The target is a putative membrane protein from Cereibacter: MTMIRTLTAAATAATLLATAGWSQQATTNDPADFAQMAGVSNMFEIESSRLVLDRQLDDVEVTDFARRMIEDHTMAGEQMMAAAAEEGVNVPTMLDDEHQAKLQQLQQAEGDAFGQAYIQAQVEAHEKAVTLFEGFSQQGQEGPLRNFAAETLPKLQEHEQSIRAIANQPAQ

The starting binder is a nanobody, numbered sequentially rather than by an antibody scheme: EVQLQASGGGLVQAGGSLRLSCAASRSRIVIISWGWYRQAPGKQRELVASINILGRTNYPDSVKGRFAISRDNAENTVYLQMNSLKPEDTAVYYCNTKDFAKEEFWGQGTQVTVSS

Here is the predicted structure of the unmutated complex.
């Protein structure tokens, strides 16, 4: 009678969960993070729209949209500054590296490519802004900045609808 | 930190013209308005022209129709065209900029002297 010992090796699989590093800044609950993201985005809207006016494009709809962006985002910036001051939160007054690079890319575009690049940048910027403001207005820390986000969100949605309509038009 | 350099001042006869310029250093600060101010001896500094980011201008009555502000964004420069100059326009002229936080950045002054 020979007893055969079977060794069962239990391999414990250690699952390493690696978090993929990706730039996913859809929303935030923190007023300081909101002010940083919203402030830089707001300045990019103004500066990119100023480039449209400087180019003196023949496209009336794009030019009118750019004027509206400057007017509305200047007012929004002032309202954000007031709300942030009540909470002791700083709003940036300088573009960051990402938005400066986007602005430089727009500035380098020539002829008809500039108008297309501006429209694409505006669609992307307003899609992100609507997501950020909607999330913060619903789930952000209660206070003047959360109220500002809620009050401003409808205007950003109108901007997104307007630029998407322009993006769907045939080029002249 | 916007650094401003004003130039173009000098001596001119009454009825003459001068063009001031103010070049700004490159900055990531978003500027929403530009202004020209002047200060004569014994007087308070006063606005003589402003232009906002949309290109809208504003002038006090004392210079309206004689002075014109303009921008050249490619050169990062603002100008003041001064026509029909009077001895009363004699002053040190300053340019400034404002950002969203209403923070003001000032250039050094340039002397304008209008002789009778």
């Amino acid at each position: 009678m020979t007893m055969i010992r079977t060794l069962t090796a239990a391999a414990t699989a250690a699952t390493l969960l690696a978090t993929a590093g990706w730039s996913q800044q859809a929303t935030t609950n923190d007023p300081a993070d909101f002010a940083q993201m919203a402030g830089v985005s707001n300045m990019f809207e103004i500066e990119s729209s100023r480039l449209v006016l400087d180019r003196q494009l023949d496209d009336v709809e794009v030019t009118d949209f750019a004027r509206r962006m400057i007017e509305d985002h200047t007012m929004a910036g002032e309202q954000m500054m007031a709300a942030a001051a009540e909470e002791g939160v700083n709003v940036p007054t300088m573009l960051d590296d990402e938005h400066q690079a986007k602005l430089q890319q727009l500035q380098q575009a020539e002829g008809d490519a500039f108008g297309q690049a501006y429209i694409q940048a505006q669609v992307e910027a307003h899609e992100k802004a609507v997501t950020l403001f909607e999330g913060f207005s619903q789930q952000g820390q209660e206070g003047p900045l959360r109220n500002f986000a809620a009050e401003t969100l409808p205007k950003l949605q109108e901007h997104e609808q307007s630029i998407r309509a322009i993006a769907n038009q045939p080029a002249q | 930190e916007v650094q401003l350099q004003a130039s173009g001042g000098g001596l001119v006869q009454a009825g003459g013209s001068l063009r001031l310029s103010c070049a700004a250093s490159r900055s990531r600060i978003v500027i929403i308005s530009w202004g020209w101010y002047r200060q004569a001896p014994g007087k308070q500094r006063e606005l003589v022209a402003s232009i906002n980011i949309l290109g809208r201008t504003n002038y006090p009555d004392s210079v309206k129709g004689r002075f014109a502000i303009s921008r050249d964004n490619a050169e990062n420069t603002v100008y003041l065209q001064m026509n029909s100059l009077k001895p009363e326009d004699t002053a040190v002229y300053y340019c400034n900029t404002k950002d969203f936080a209403k923070e003001e950045f000032w250039g050094q002054g340039t002397q304008v002297t209008v002789s009778s």

All structures and effects described here are computed predictions, with no laboratory measurement behind them.

The first variant makes D99N and F100D in the binder's CDR3, and the predicted effect is strongly negative. Phe100 had rested against target Met43, Ile46 and Thr74, while Asp99 only grazed target Thr93. The variant cannot be placed reliably on the target. Putting a charge on a largely hydrophobic patch is a plausible cause, although the two mutations are not separated.

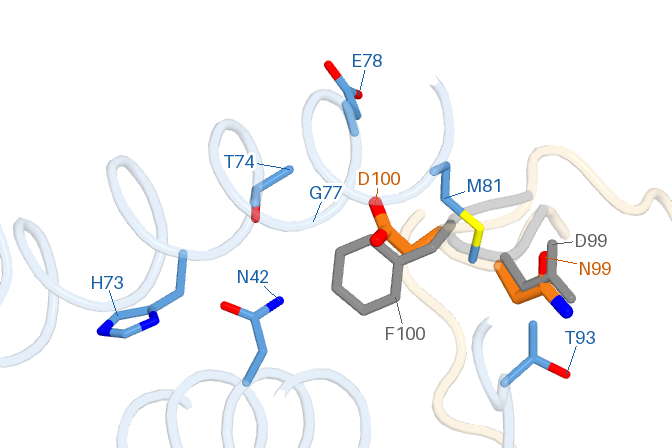
F100D and D99N laid onto the earlier pose near target Thr74, Met81 and Thr93, with old side chains gray, new ones orange and target residues blue. Only one of the repeated predictions is pictured each time, with dashes for its possible hydrogen bonds; the discussion ignores those that don't recur across predictions.

R28H, in CDR1, is expected to hurt badly. Binder Arg28 lies along target Met94, Leu95, Asp97 and Gln100, with a backbone hydrogen bond to Leu95 and a salt bridge to Asp97. With histidine, no convincing complex emerges. Being shorter and mostly neutral, it probably cannot supply arginine's reach or charge.

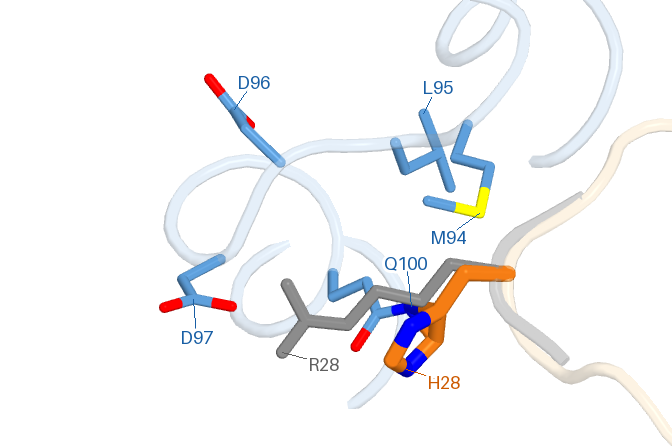
R28H beside target Met94, Leu95, Asp97 and Gln100.

With R28E and I29L in CDR1 and R56L in CDR2, the modelled interaction gets much weaker. Binder Ile29 had touched target Met94, and the arginines at 28 and 56 had paired with target Asp97 and Glu71, respectively. The binding mode is now uncertain. Glutamate near Asp97 is likely repulsive, and leucine cannot form a salt bridge, but any of the mutations could contribute.

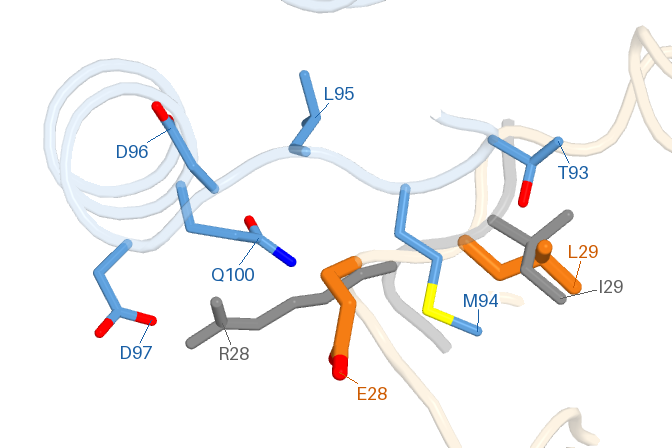
R28E and I29L near target Met94, Asp96 and Asp97.

F100M and E103D, both in CDR3, have a positive predicted effect. Binder Met100 keeps contact with target Thr74 but trades Met43 and Ile46 for Gly77 and Met81. Position 103 makes no lasting contact before or after. Target Thr93 gains a backbone hydrogen bond with binder Val30 and packing from binder Asp99, so flexible methionine may let the loops settle differently. This variant becomes the running best.

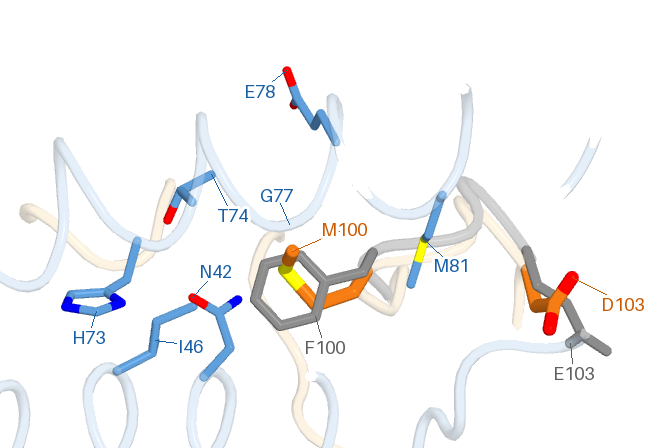
F100M and E103D, with target Ile46, Thr74, Gly77 and Met81.

The reversal M100F makes the modelled interaction weaker. Phenylalanine retains target Gly77 and Met81 but touches Met43 in place of Thr74. Because binder Asp103 stays, this comparison isolates a preference for methionine, perhaps because a rigid ring adapts less well to these helices. Met100 is kept.

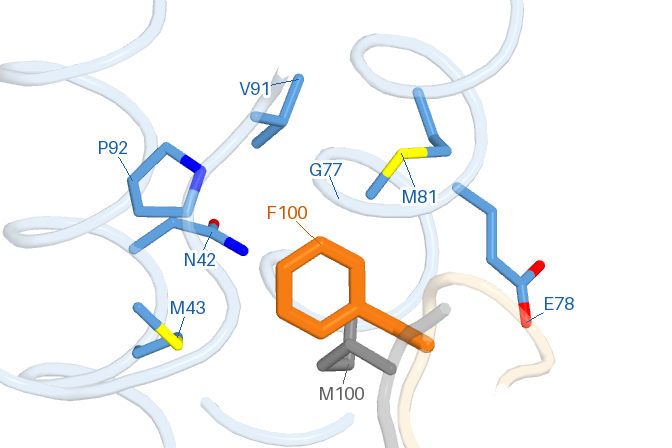
M100F near target Met43, Gly77 and Met81.

Combining L54I in CDR2 with M100F is expected to hurt considerably. Binder Ile54 meets target Ile70 and Glu71 just as leucine did, and Phe100 adds target Met43 and Ile46 to methionine's contacts. Binder Ile53 also gains packing, but Arg56 loses its salt bridge to target Glu71. The setback exceeds that of M100F alone, suggesting that isoleucine, which branches closer to the backbone, carries its own cost here.

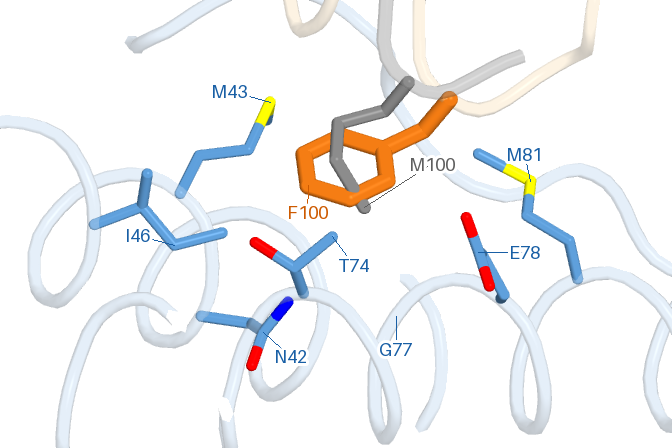
M100F among target Met43, Ile46, Thr74 and Met81.

V30Y, R56V and M100R change all three CDRs, with a strongly negative predicted effect. Binder Val30 had sat against target Met43 and Glu47, Arg56 had paired with target Glu71, and Met100 had covered target Thr74, Gly77 and Met81. No dependable pose remains. Crowding by tyrosine, a lost charge pair and a charge on a nonpolar surface are all possible causes.

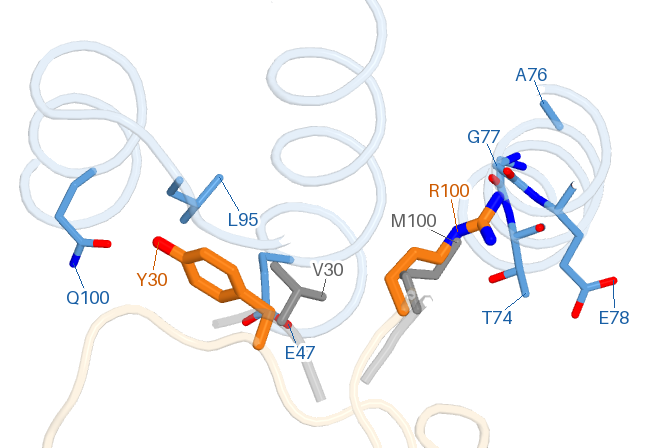
M100R and V30Y laid onto the earlier pose near target Glu47, Thr74, Glu78 and Leu95.

R26Y, in CDR1, is expected to help. Neither residue makes steady contact with the target, so the benefit appears indirect. Binder Arg28 gains hydrogen bonds to the backbone of target Leu95 and Asp96. Binder Val30 picks up target Ile46 while losing Glu47 and its bond to Thr93, and binder Ile29 eases off target Met94. Tyrosine may favor a loop shape that seats Arg28 better. It joins the running best.

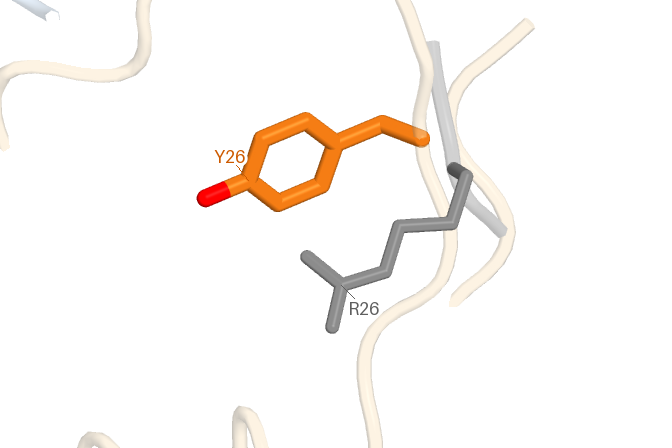
R26Y, with no target residue close enough to be drawn.

After R28K in CDR1 and I53V in CDR2, the modelled interaction gets far weaker. Lysine preserves the salt bridge to target Asp97 and the backbone pairing with Leu95, but loses the additional hydrogen bonds to the Leu95 and Asp96 backbone. Binder Val53 touches target Ile70 instead of Arg50. Positive charge alone may not replace arginine's branched hydrogen-bonding group, though the shorter side chain at 53 could also be responsible.

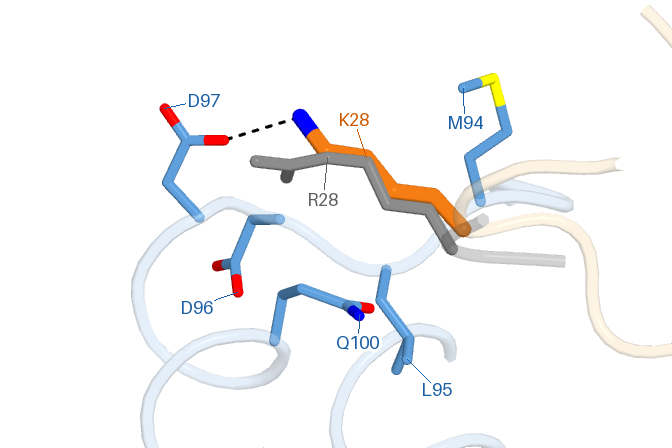
R28K beside target Leu95, Asp96 and Asp97.

For L54Y alone, the predicted effect is strongly negative. Leu54 in the binder's CDR2 fits against target Arg67, Ile70 and Glu71, whereas the tyrosine variant finds no well-defined placement. A long aromatic side chain with a polar tip is probably too bulky for this spot on the helix.

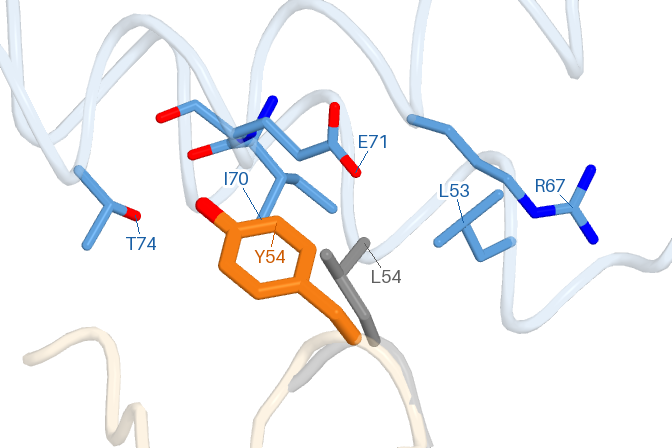
L54Y laid onto the earlier pose beside target Arg67, Ile70 and Glu71.

S27D and S33A in CDR1, together with M100L in CDR3, make the modelled interaction stronger. In the running best, Met100 contacts target Ile46 and Gly77; leucine contacts Ile46 and Thr74. Binder Asp27 only brushes the target, and position 33 has no stable contact either way. Binder Val30 regains target Glu47 and binder Lys102 meets target Glu78, although Arg28 loses its bond to target Asp96. Leucine may suit the hydrophobic patch well, but its share of the gain is not isolated. All three mutations are carried forward.

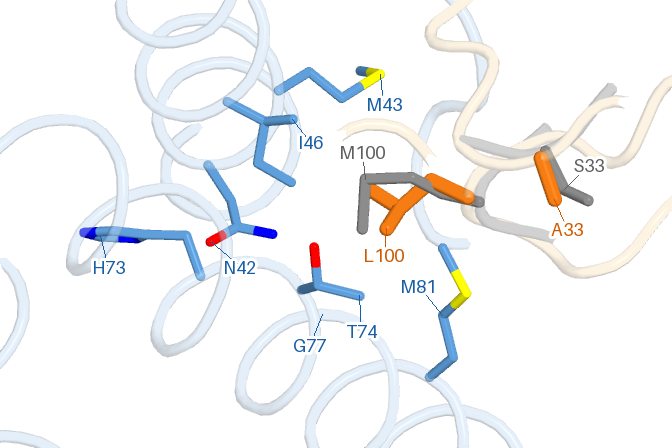
M100L and S33A, with target Ile46, Thr74 and Gly77.

The CDR1 pair I29T and I32Q is expected to hurt greatly. Before and after, binder position 29 only skims target Thr93 and Met94, and position 32 skims target Thr74. The losses occur elsewhere, as binder Arg28 parts from target Met94 and binder Leu100 from target Thr74. The isoleucines may support the contacting loops in a way that polar replacements cannot.

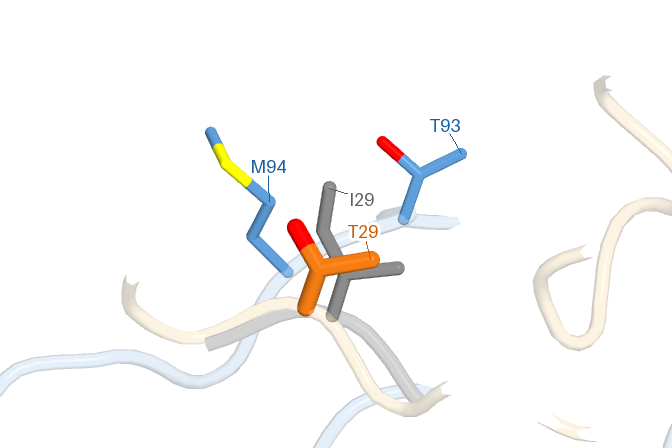
I29T next to target Thr93 and Met94.

A strongly negative predicted effect follows D27N in CDR1 and I53M in CDR2. Binder Asn27 keeps only a faint touch on target Met94, while Met53 adds target Ile46 to the existing Arg50 and Ile70 contacts. Binder Arg56 also pairs with target Glu71, and Leu100 reaches target Met81. These contacts do not explain the result, a reminder that more contact need not mean a better design.

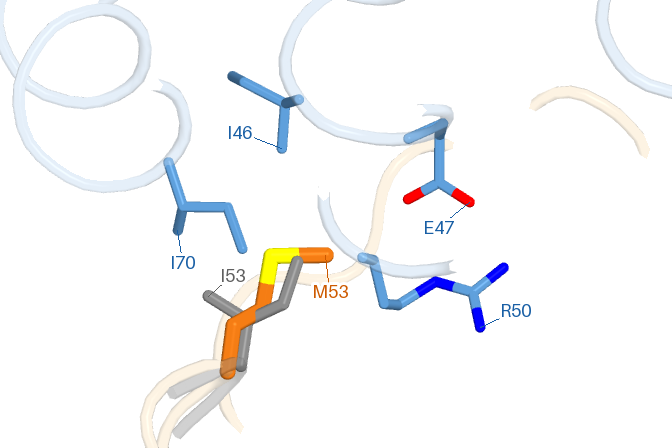
I53M among target Ile46, Arg50 and Ile70.

With the CDR1 reversals Y26R and D27S, plus L54I in CDR2, the modelled interaction gets weaker. Binder position 26 still has no steady partner, Ser27 loses aspartate's light contacts, and Ile54 touches the same target residues as leucine. Binder Arg28 gives up its additional hydrogen bond to the backbone of target Leu95. This fits an indirect role for Tyr26, though the other mutations may share the cost.

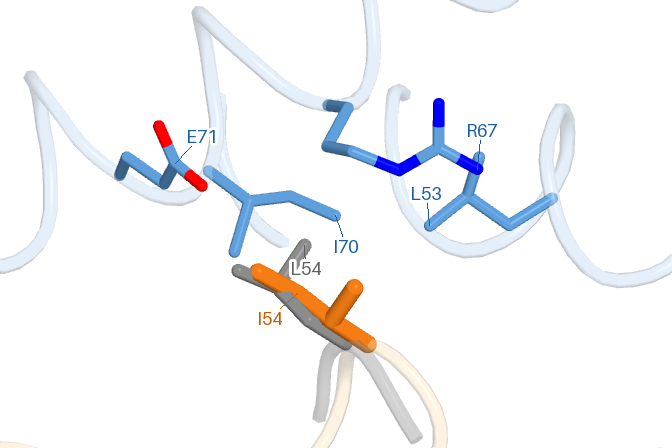
L54I against target Arg67, Ile70 and Glu71.

L100F, in CDR3, is expected to hurt. The ring keeps target Ile46 and adds Asn42, Met43 and Gly77, but leaves Thr74. Binder Arg28 and Arg56 gain polar contacts, while Val30 exchanges target Ile46 for Leu95 and binder Ala101 loses target Met81. The ring seems to fit at its neighbors' expense, and Leu100 stays.

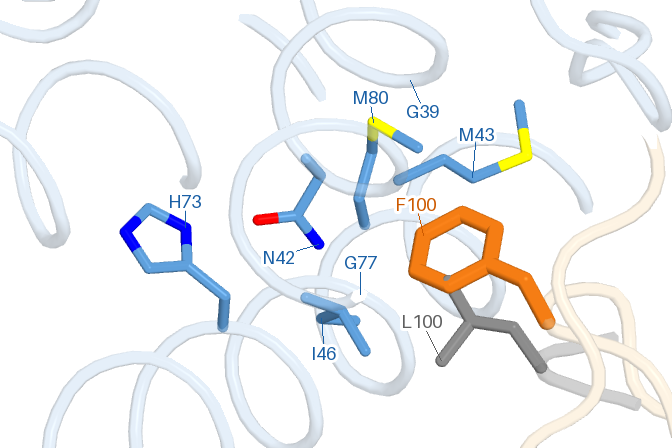
L100F near target Asn42, Met43, Ile46 and Gly77.

The best design overall carries R26Y, S27D, S33A, F100L and E103D, and its modelled interaction is much stronger than that of the starting binder: EVQLQASGGGLVQAGGSLRLSCAASYDRIVIIAWGWYRQAPGKQRELVASINILGRTNYPDSVKGRFAISRDNAENTVYLQMNSLKPEDTAVYYCNTKDLAKDEFWGQGTQVTVSS

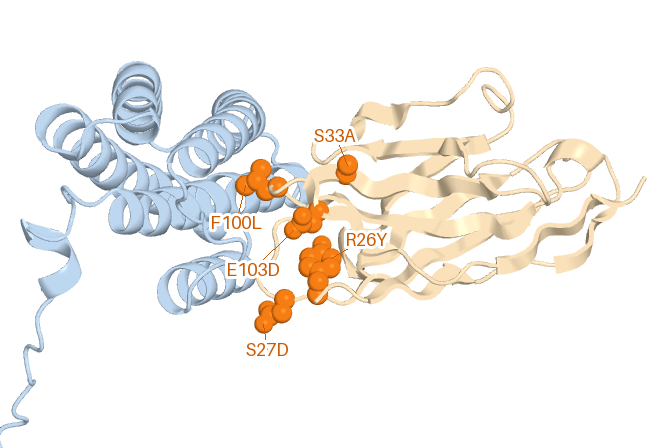
The final complex, with the target pale blue, the binder pale orange and side chains that differ from the start as orange spheres.

Against this target, the predictions favor arginine at binder position 28, where it can lie along the target's Met94 and Leu95, hydrogen-bond to the backbone and pair with Asp97. On the helices they favor nonaromatic hydrophobic side chains: Val30 against target Met43, Ile46 and Glu47, Ile53 against target Arg50 and Ile70, Leu54 against target Arg67, Ile70 and Glu71, and Leu100 against target Ile46 and Thr74. At position 100, both leucine and methionine are preferred to phenylalanine. The binder's framework Asn73 hydrogen-bonds to target Asp54, and its Ala101 and Lys102 meet target Met81 and Glu78, completing a confidently predicted interface. Tyrosine is favored at binder position 26 despite making no steady contact.

The predictions argue against histidine at binder position 28 and tyrosine at 54. Less certainly, since these mutations came with others, they also disfavor lysine or glutamate at 28, polar residues at 29 and 32, tyrosine at 30, valine or methionine at 53, isoleucine at 54 and a charge at 100.